The target is a phosphatidylethanolamine-binding protein from the whitefly Bemisia tabaci. The site is a broad surface of helices, loops and strands, where hydrophobic patches lie alongside positively charged side chains.

Target sequence: MKTNAMFFTTLPVIFLFLVYAKHKRRFFPTSGTKIKMYLCTRVPHYVFILNFGISLISAVTKEVKQQLTQHRILPDVIEVFPTSVIHVEYEQQALKIAELLKLDQVKTKPSVSWPAAPDALYTLIMTDADYPAPSAPNRTEFLHWMIINMEGSTLDVSNAETTVEYLAPLANSTPGCHRYVFTAYRQGSEEILDDFPLLDTRAVAKRANFSTIAFVEKHQLGYPVAVNFYKVDFNND

The starting design, a 73-residue helical minibinder: MSDREMTEEELEFVMTYEPNKPEDRKKILSELQTPEQRIDMIKLAIMLLFETDDEETFSKAYRLILFLAMNLD

A model of the two together, with the target as the first chain:
């Protein structure tokens, strides 16, 4: 049932209330000053709703931190917890963090979004964190997708500057559970990253032995603003 | 929570620091060292979301709220 899916992980009660109140005032203002005062200062239950909503936000963020730690996304791919979660949607299905997906669900590139500054530019990176194999003692990453200079106002992957073409998880991947990790970074003020290598889907060998942390440090991209991941289990039997 | 207005200093704090920059992240956490201080700032930033008509202010408050929520421990 789709109704329950809209409540499960990404839209706590307080954020739904905030989005509704802001959306109503922005697009259908009745009285901006009155609505502002009423919501902030004059509603007796506002403090109760706020405290309850903060408890829900805390529970959701604790779950996200637990999944990133339990699956070792921190420290394998990121050095600190992100500010938020990347909303990833494959074929109109929203990704739940740490979800187990099948290859036929991820054949084409997804849509993405996160709480972006409209005037900022972003770098999006997708890797398999289990290269060459989940059991390997010195795992690195396999680079599946990279977009630079994404405009924060749109986050549009269809018209973005794609440095590394989307390569779906490979059917011939090594056995075991592979973690496919999305990370987003805010670029510096001027978006000058045009020395990135251009890799199409045929450039498989150059995608190997990637390090998100090393790349981000080299290009001074700072800490991730948003992260998400899914898993694919490659079973030989 | 008492009903109070955000001070000019608190507004400047929201508008100045970007959590994904390492220096700014360090500054935010050093100025708001306890979970109680972070929760109080979250409450103030939520009030700012309700009160502001400015897109930049809204976006900055929203990102600060998410960052502080991720750092309540």
């Amino acid at each position: 049932m789709k109704t329950n899916a809209m409540f499960f992980t990404t839209l706590p009660v307080i954020f739904l209330f905030l989005v509704y109140a802001k959306h109503k005032r922005r697009f259908f203002p009745t009285s901006g000053t009155k609505i502002k005062m009423y919501l902030c200062t004059r509603v007796p239950h506002y403090v109760f709703i706020l405290n309850f909503g903060i408890s829900l936000i805390s529970a959701v963020t604790k779950e996200v931190k637990q999944q990133l730690t339990q699956h070792r996304i921190l420290p394998d791919v990121i050095e600190v917890f992100p500010t938020s979660v990347i909303h990833v949607e494959y074929e109109q299905q929203a990704l739940k963090i740490a979800e187990l997906l099948k290859l036929d669900q991820v054949k084409t590139k997804p849509s993405v979004s996160w709480p972006a500054a409209p005037d900022a530019l972003y770098t999006l990176i997708m890797t398999d964190a289990d290269y060459p194999a989940p059991s390997a003692p010195n795992r690195t990453e396999f680079l599946h997708w990279m977009i630079i200079n994404m405009e924060g106002s749109t986050l549009d992957v269809s018209n973005a500057e794609t440095t590394v073409e989307y390569l779906a998880p490979l059917a011939n991947s090594t056995p075991g559970c592979h973690r496919y990790v999305f990370t987003a970074y805010r670029q510096g003020s001027e978006e000058i990253l045009d020395d990135f290598p251009l890799l199409d889907t045929r450039a498989v060998a150059k995608r190997a032995n990637f390090s998100t942390i090393a790349f981000v440090e080299k290009h001074q991209l700072g800490y991730p603003v948003a992260v998400n991941f899914y898993k694919v289990d490659f079973n030989n039997d | 929570m008492s009903d109070r207005e955000m001070t000019e200093e608190e507004l400047e704090f929201v508008m100045t620091y970007e959590p994904n920059k390492p220096e700014d992240r360090k500054k935010i956490l050093s100025e708001l060292q306890t979970p109680e201080q972070r929760i109080d700032m979250i409450k103030l930033a939520i009030m700012l979301l309700f009160e502001t008509d400015d897109e930049e202010t809204f976006s900055k408050a929203y990102r600060l709220i998410l960052f502080l929520a991720m750092n309540l421990d």

Every structure and every effect on binding described here comes from computation, not experiment.

The first mutant has leucine in place of Asn20 and isoleucine in place of Leu72, and there is reason to expect much weaker binding. Both are binder loop positions. Asn20 makes a backbone hydrogen bond with the target's Tyr223 and rests against its Val225, while Leu72 only grazes the target's Ser58. The mutant cannot be placed reliably, and neither mutation can be blamed alone.

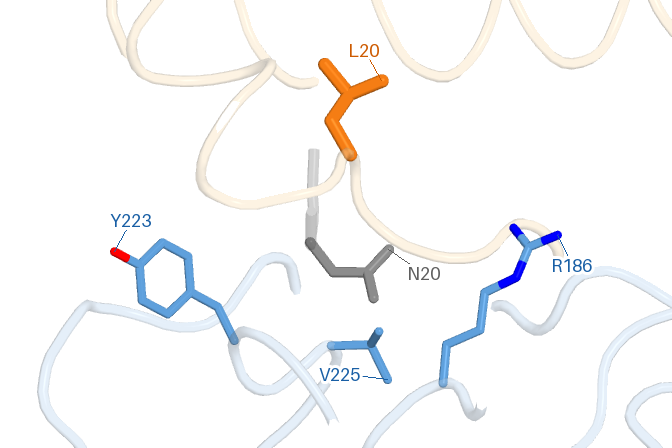
Leucine in place of Asn20, overlaid on the earlier pose near target Arg186, Tyr223 and Val225, with the old side chain gray, the new orange and the target blue. Dashes in these pictures mark polar contacts in a single prediction; a bond that most other predictions lack is treated as absent in the text.

With arginine in place of Lys43 and alanine in place of Glu51, both in helix 3, predicted affinity is essentially unaltered. Lys43 lies against the target's Leu50 and Ile54 and hydrogen-bonds to its Asn51. Arginine keeps only the Ile54 contact, which suggests the hydrogen bond is dispensable. Binder position 51 has no lasting contact either way, and the starting design stays.

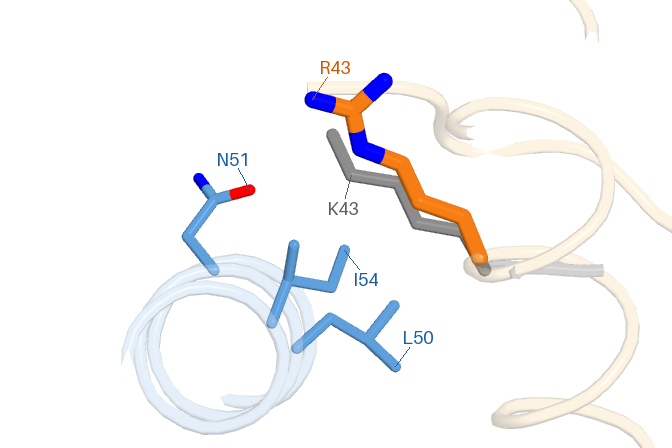
Arginine in place of Lys43, beside target Leu50, Asn51 and Ile54.

The computed verdict on glutamine in place of Arg25 is reduced binding. From helix 2, the arginine leans on the target's Val80 and Tyr223. Glutamine may be too short to do the same, though its placement is uncertain.

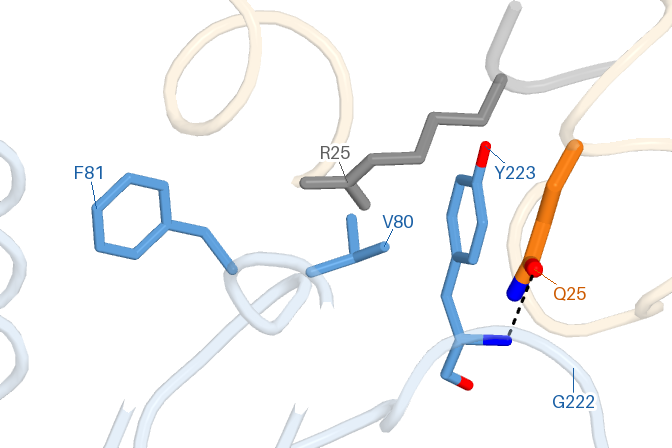
Glutamine in place of Arg25, near target Val80 and Tyr223.

With tyrosine in place of Phe58 and glutamine in place of Arg63, affinity is estimated to be far below that of the best design so far. In helix 4, Phe58 has no steady partner, while Arg63 touches the target's Ala117 and sits near its Arg186. Removing that like charge might seem helpful, but no dependable model emerges to explain the loss.

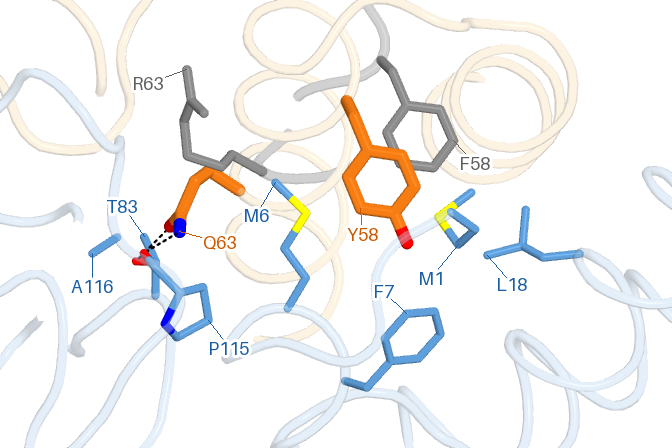
Tyrosine in place of Phe58 and glutamine in place of Arg63, with target Leu18, Pro115 and Ala116.

For arginine in place of Phe50, predicted affinity is much lower. The binder's helix 3 ring rests on the target's Tyr46, and a charge probably suits that hydrophobic contact poorly. The mutant finds no clear binding position.

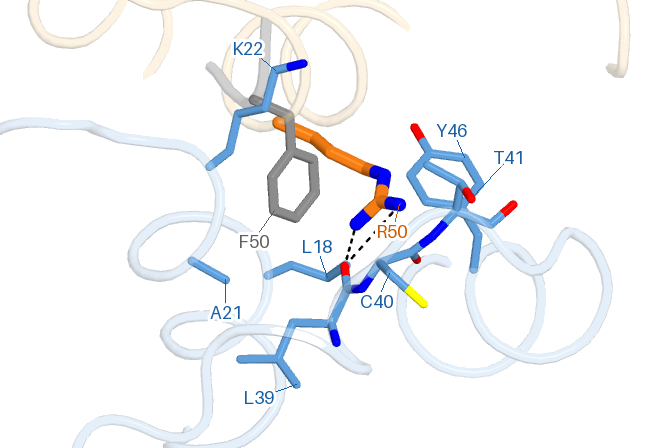
Arginine in place of Phe50, near target Leu18, Lys22 and Tyr46.

Alanine in place of Ser59 with tyrosine in place of Met70 is expected to weaken binding greatly. In helix 4, Ser59 just brushes the target's Pro118, whereas Met70 fits against its Thr61 and Lys65, with a backbone hydrogen bond to that lysine. A rigid ring may fit less well than flexible methionine, but the complex is uncertain and either mutation could contribute.

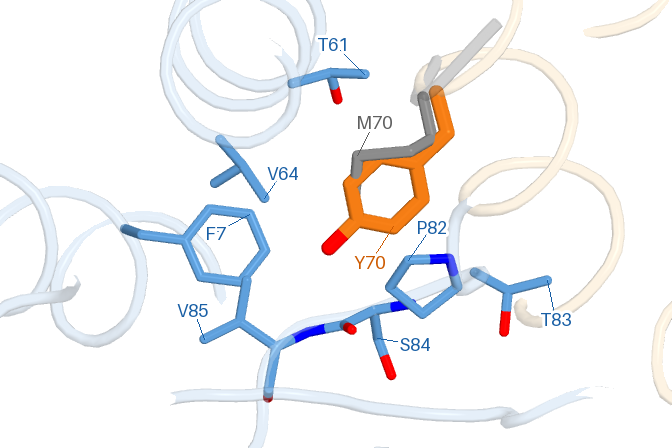
Tyrosine in place of Met70, near target Thr61, Val64 and Thr83.

Glutamine in place of Asp73 leaves modelled affinity compromised. The binder's last residue forms a salt bridge with the target's Lys65. A neutral amide cannot supply that charge pairing, a plausible cause even without a trustworthy structure of the mutant complex.

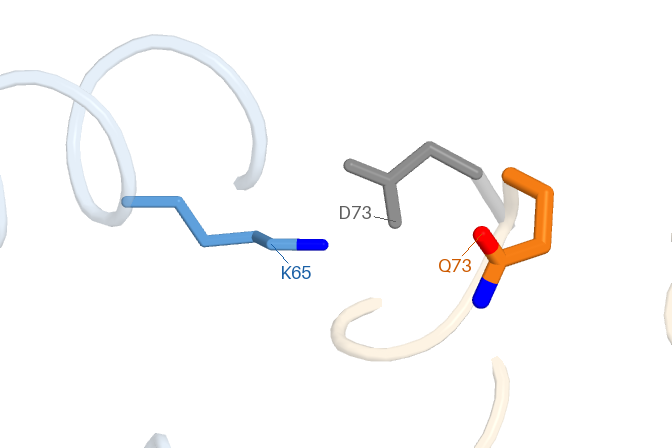
Glutamine in place of Asp73, with target Lys65.

For tyrosine in place of Asn20 and leucine in place of Met70, the predicted verdict is sharply reduced binding. This alters both the loop facing the target's Tyr223 and Val225 and the helix contact with its Thr61 and Lys65. The new side chains cannot be located with confidence, nor their effects separated.

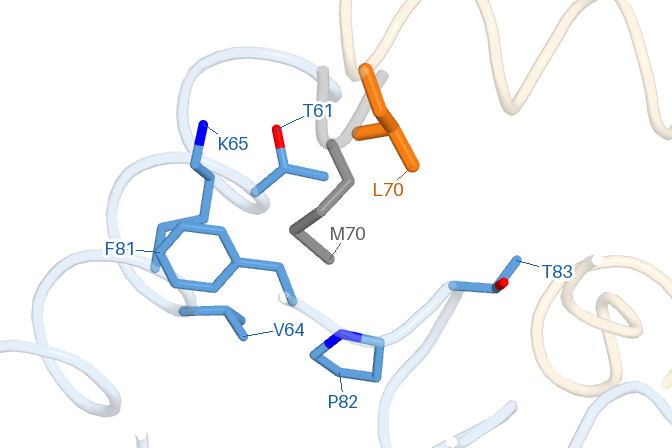
Leucine in place of Met70, overlaid on the earlier pose near target Thr61, Val64 and Lys65.

With glutamate in place of Asn20, affinity is estimated to be far higher than that of the best design so far. The backbone bond to the target's Tyr223 gives way to a salt bridge with its Arg186 and a hydrogen bond to its Tyr122, and the side chain lies against both as well as Val225. Pairing an acid with that arginine probably drives the gain. The binder also shifts: its Tyr62 gains a hydrogen bond to target Thr10 and contact with target Leu11, while its Arg25 leaves target Val80. Glu20 is carried forward.

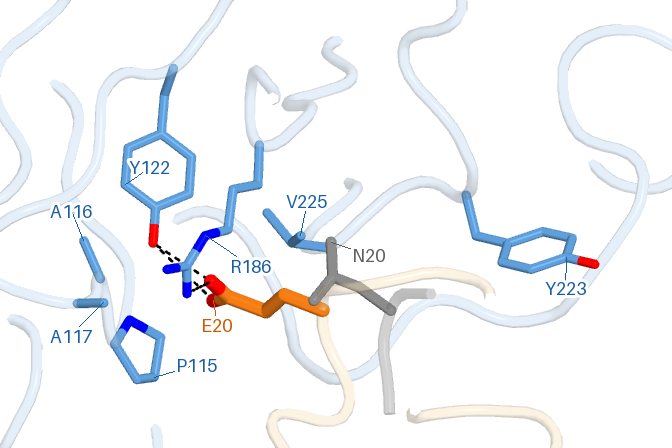
Glutamate in place of Asn20, with target Tyr122, Arg186 and Val225.

Against this new baseline, glutamine in place of both Glu18 and Met70 gives much lower predicted affinity. The loop residue Glu18 loses the charge it pairs with target Arg186, and position 70, which faces target Thr61 and Lys65, turns polar. Either could matter, and the mutant's placement is unresolved.

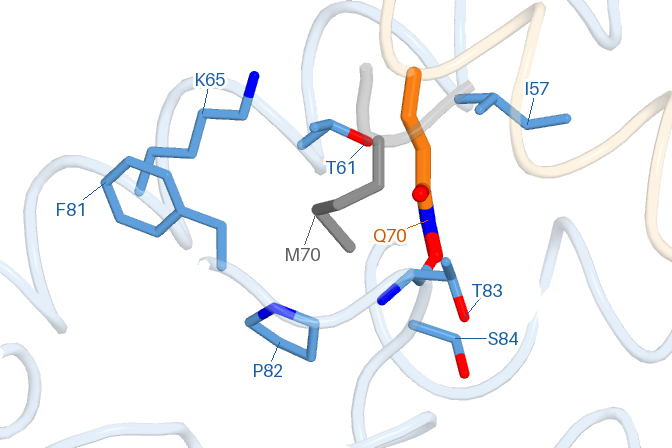
Glutamine in place of Met70, near target Thr61, Lys65 and Thr83.

There is reason to expect that phenylalanine in place of Met70 makes binding weaker. The ring keeps methionine's contacts and adds the target's Val64, Thr83 and Ser84. Elsewhere, binder Phe50 gains a backbone hydrogen bond to target Lys22, and binder Phe67 meets Thr83. These added contacts do not explain the decline.

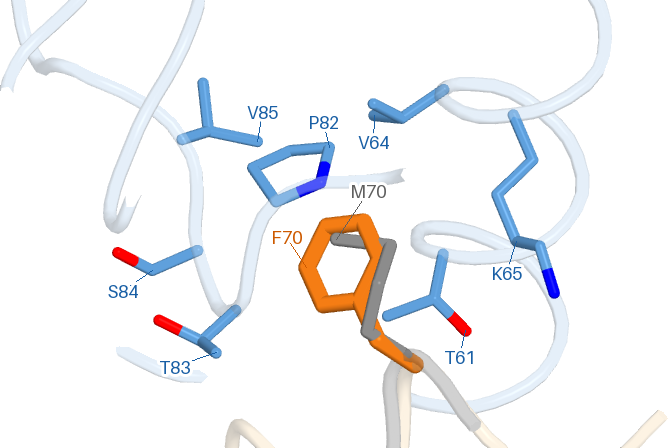
Phenylalanine in place of Met70, with target Thr61, Val64, Lys65 and Ser84.

With glycine in place of Phe50 and methionine in place of Arg63, computed affinity is severely compromised. In the best design so far, Phe50 sits against the target's Leu18, Ala21 and Leu39, and Arg63 lies along its Pro115 to Ala117. Glycine removes the ring and may loosen helix 3, but its share of the loss is unknown, and no reliable complex results.

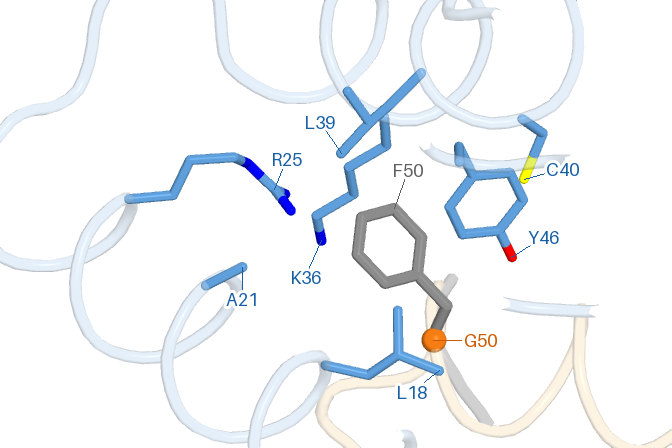
Glycine in place of Phe50, overlaid on the earlier pose near target Leu18, Ala21 and Leu39.

The modelled verdict on threonine in place of Leu66 and glutamine in place of Phe67 is reduced binding. In helix 4, Leu66 contacts the target's Thr10 and Pro115, while Phe67 skims its Thr83. Threonine instead hydrogen-bonds to the Thr83 backbone, and glutamine settles against the same residue. Binder Met70 picks up target Pro82, but binder Glu18 loses its salt bridge. The new contacts apparently do not repay what is lost.

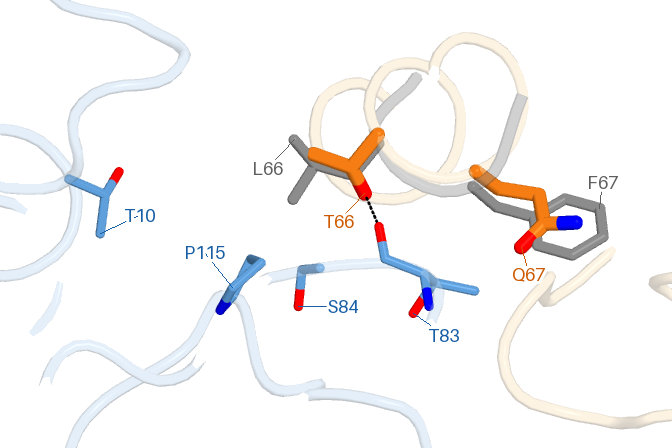
Threonine in place of Leu66 and glutamine in place of Phe67, with target Thr10, Thr83 and Pro115.

With asparagine in place of Glu20 and glutamate in place of Lys26, estimated affinity falls far below that of the best design so far. Asparagine still touches the target's Arg186 and Val225 but lacks the salt bridge and the bond to its Tyr122. Position 26, in helix 2, loses only a glancing contact with target Tyr223. The result fits the earlier gain from Glu20, though both mutations may contribute.

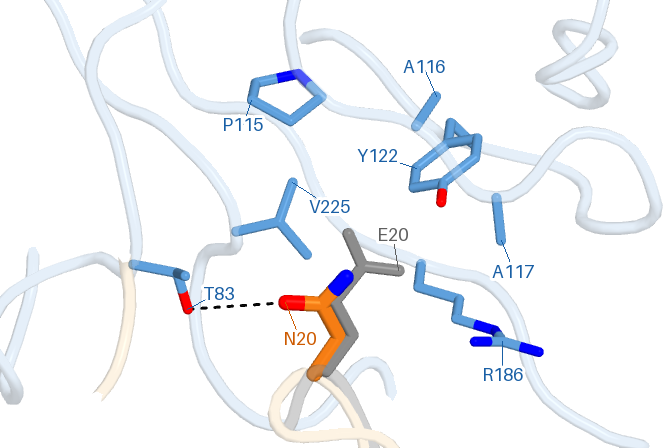
Asparagine in place of Glu20, with target Tyr122, Arg186 and Val225.

For phenylalanine in place of Leu11 and leucine in place of Phe50, predicted affinity is higher. Binder position 11, in helix 1, has no steady target contact before or after. Position 50 trades the target's Leu18, Ala21 and Leu39 for its Tyr46. Binder Lys21 now meets target Arg186, while Glu18 loses its salt bridge and Tyr62 leaves target Thr10 and Leu11. The contacts offer no clear reason for the gain, and both mutations are carried forward.

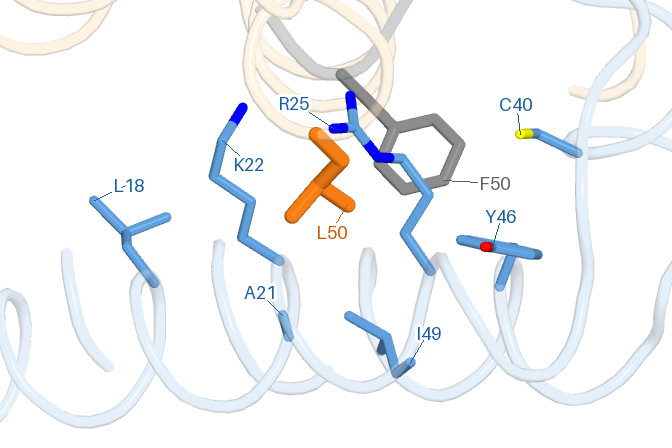
Leucine in place of Phe50, near target Leu18, Ala21 and Tyr46.

On this background, phenylalanine in place of Met70 is expected to make binding much weaker. Methionine already reaches the target's Thr61, Val64, Lys65 and Thr83, so the ring adds only Ser84. The binder shifts, regaining the Glu18 salt bridge and adding contacts with target Ile54 and Leu18, but its Lys21 leaves target Arg186 and its Met47 leaves target Leu50. The ring's bulk may disturb the wider fit.

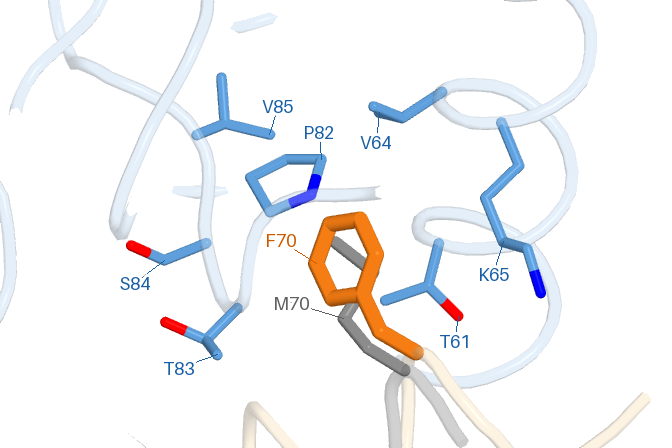
Phenylalanine in place of Met70, beside target Val64, Thr83 and Ser84.

With phenylalanine in place of both Leu50 and Met70, predicted affinity is badly compromised. Binder position 50 moves from the target's Tyr46 to its Leu18, Lys22 and Leu39, and the ring at 70 again adds target Ser84. Binder Phe67 gains target Thr83, while Lys21 loses target Arg186. Since phenylalanine at 70 is costly alone, it may account for much of this result.

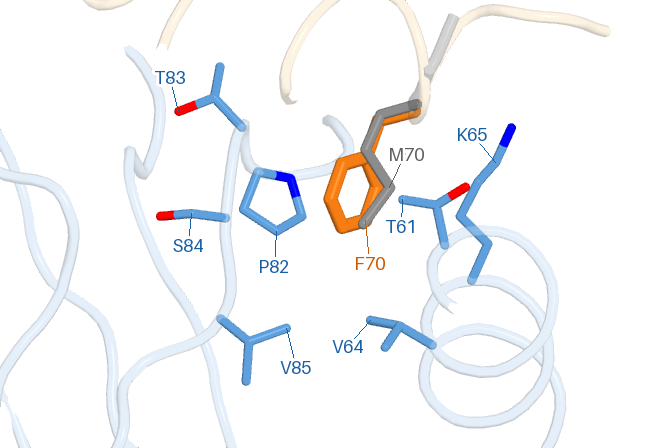
Phenylalanine in place of Met70, near target Thr61, Lys65 and Ser84.

The best design overall carries Phe11, Glu20 and Leu50. Its interface is modelled with confidence, and it is predicted to bind far better than the start.

Final sequence: MSDREMTEEEFEFVMTYEPEKPEDRKKILSELQTPEQRIDMIKLAIMLLLETDDEETFSKAYRLILFLAMNLD

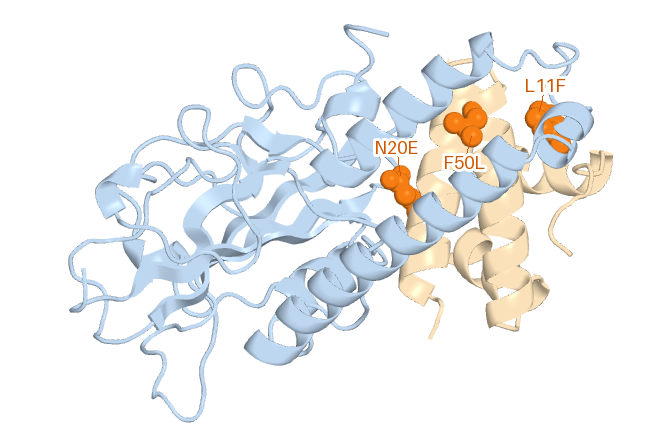
The final complex, with the target pale blue, the binder pale orange and side chains that differ from the start as orange spheres.

Above all, the predictions favor glutamate at binder position 20, where it reaches the target's Arg186 and Tyr122. They also favor an acid at 73 for the target's Lys65, arginine at 25 against its Tyr223, and flexible methionine at 70 among its Thr61, Val64, Lys65 and Thr83. Position 50 suits a hydrophobic side chain, with leucine on the target's Tyr46 doing best, though only tested alongside Phe11. Binder Arg63 and Leu66, on the target's Pro115 loop, look worth keeping, although that evidence also comes from paired mutations.

The predictions argue against neutralizing the acids at 20 and 73, putting arginine at 50 or placing an aromatic ring at 70, where touching more of the target does not bring better computed binding.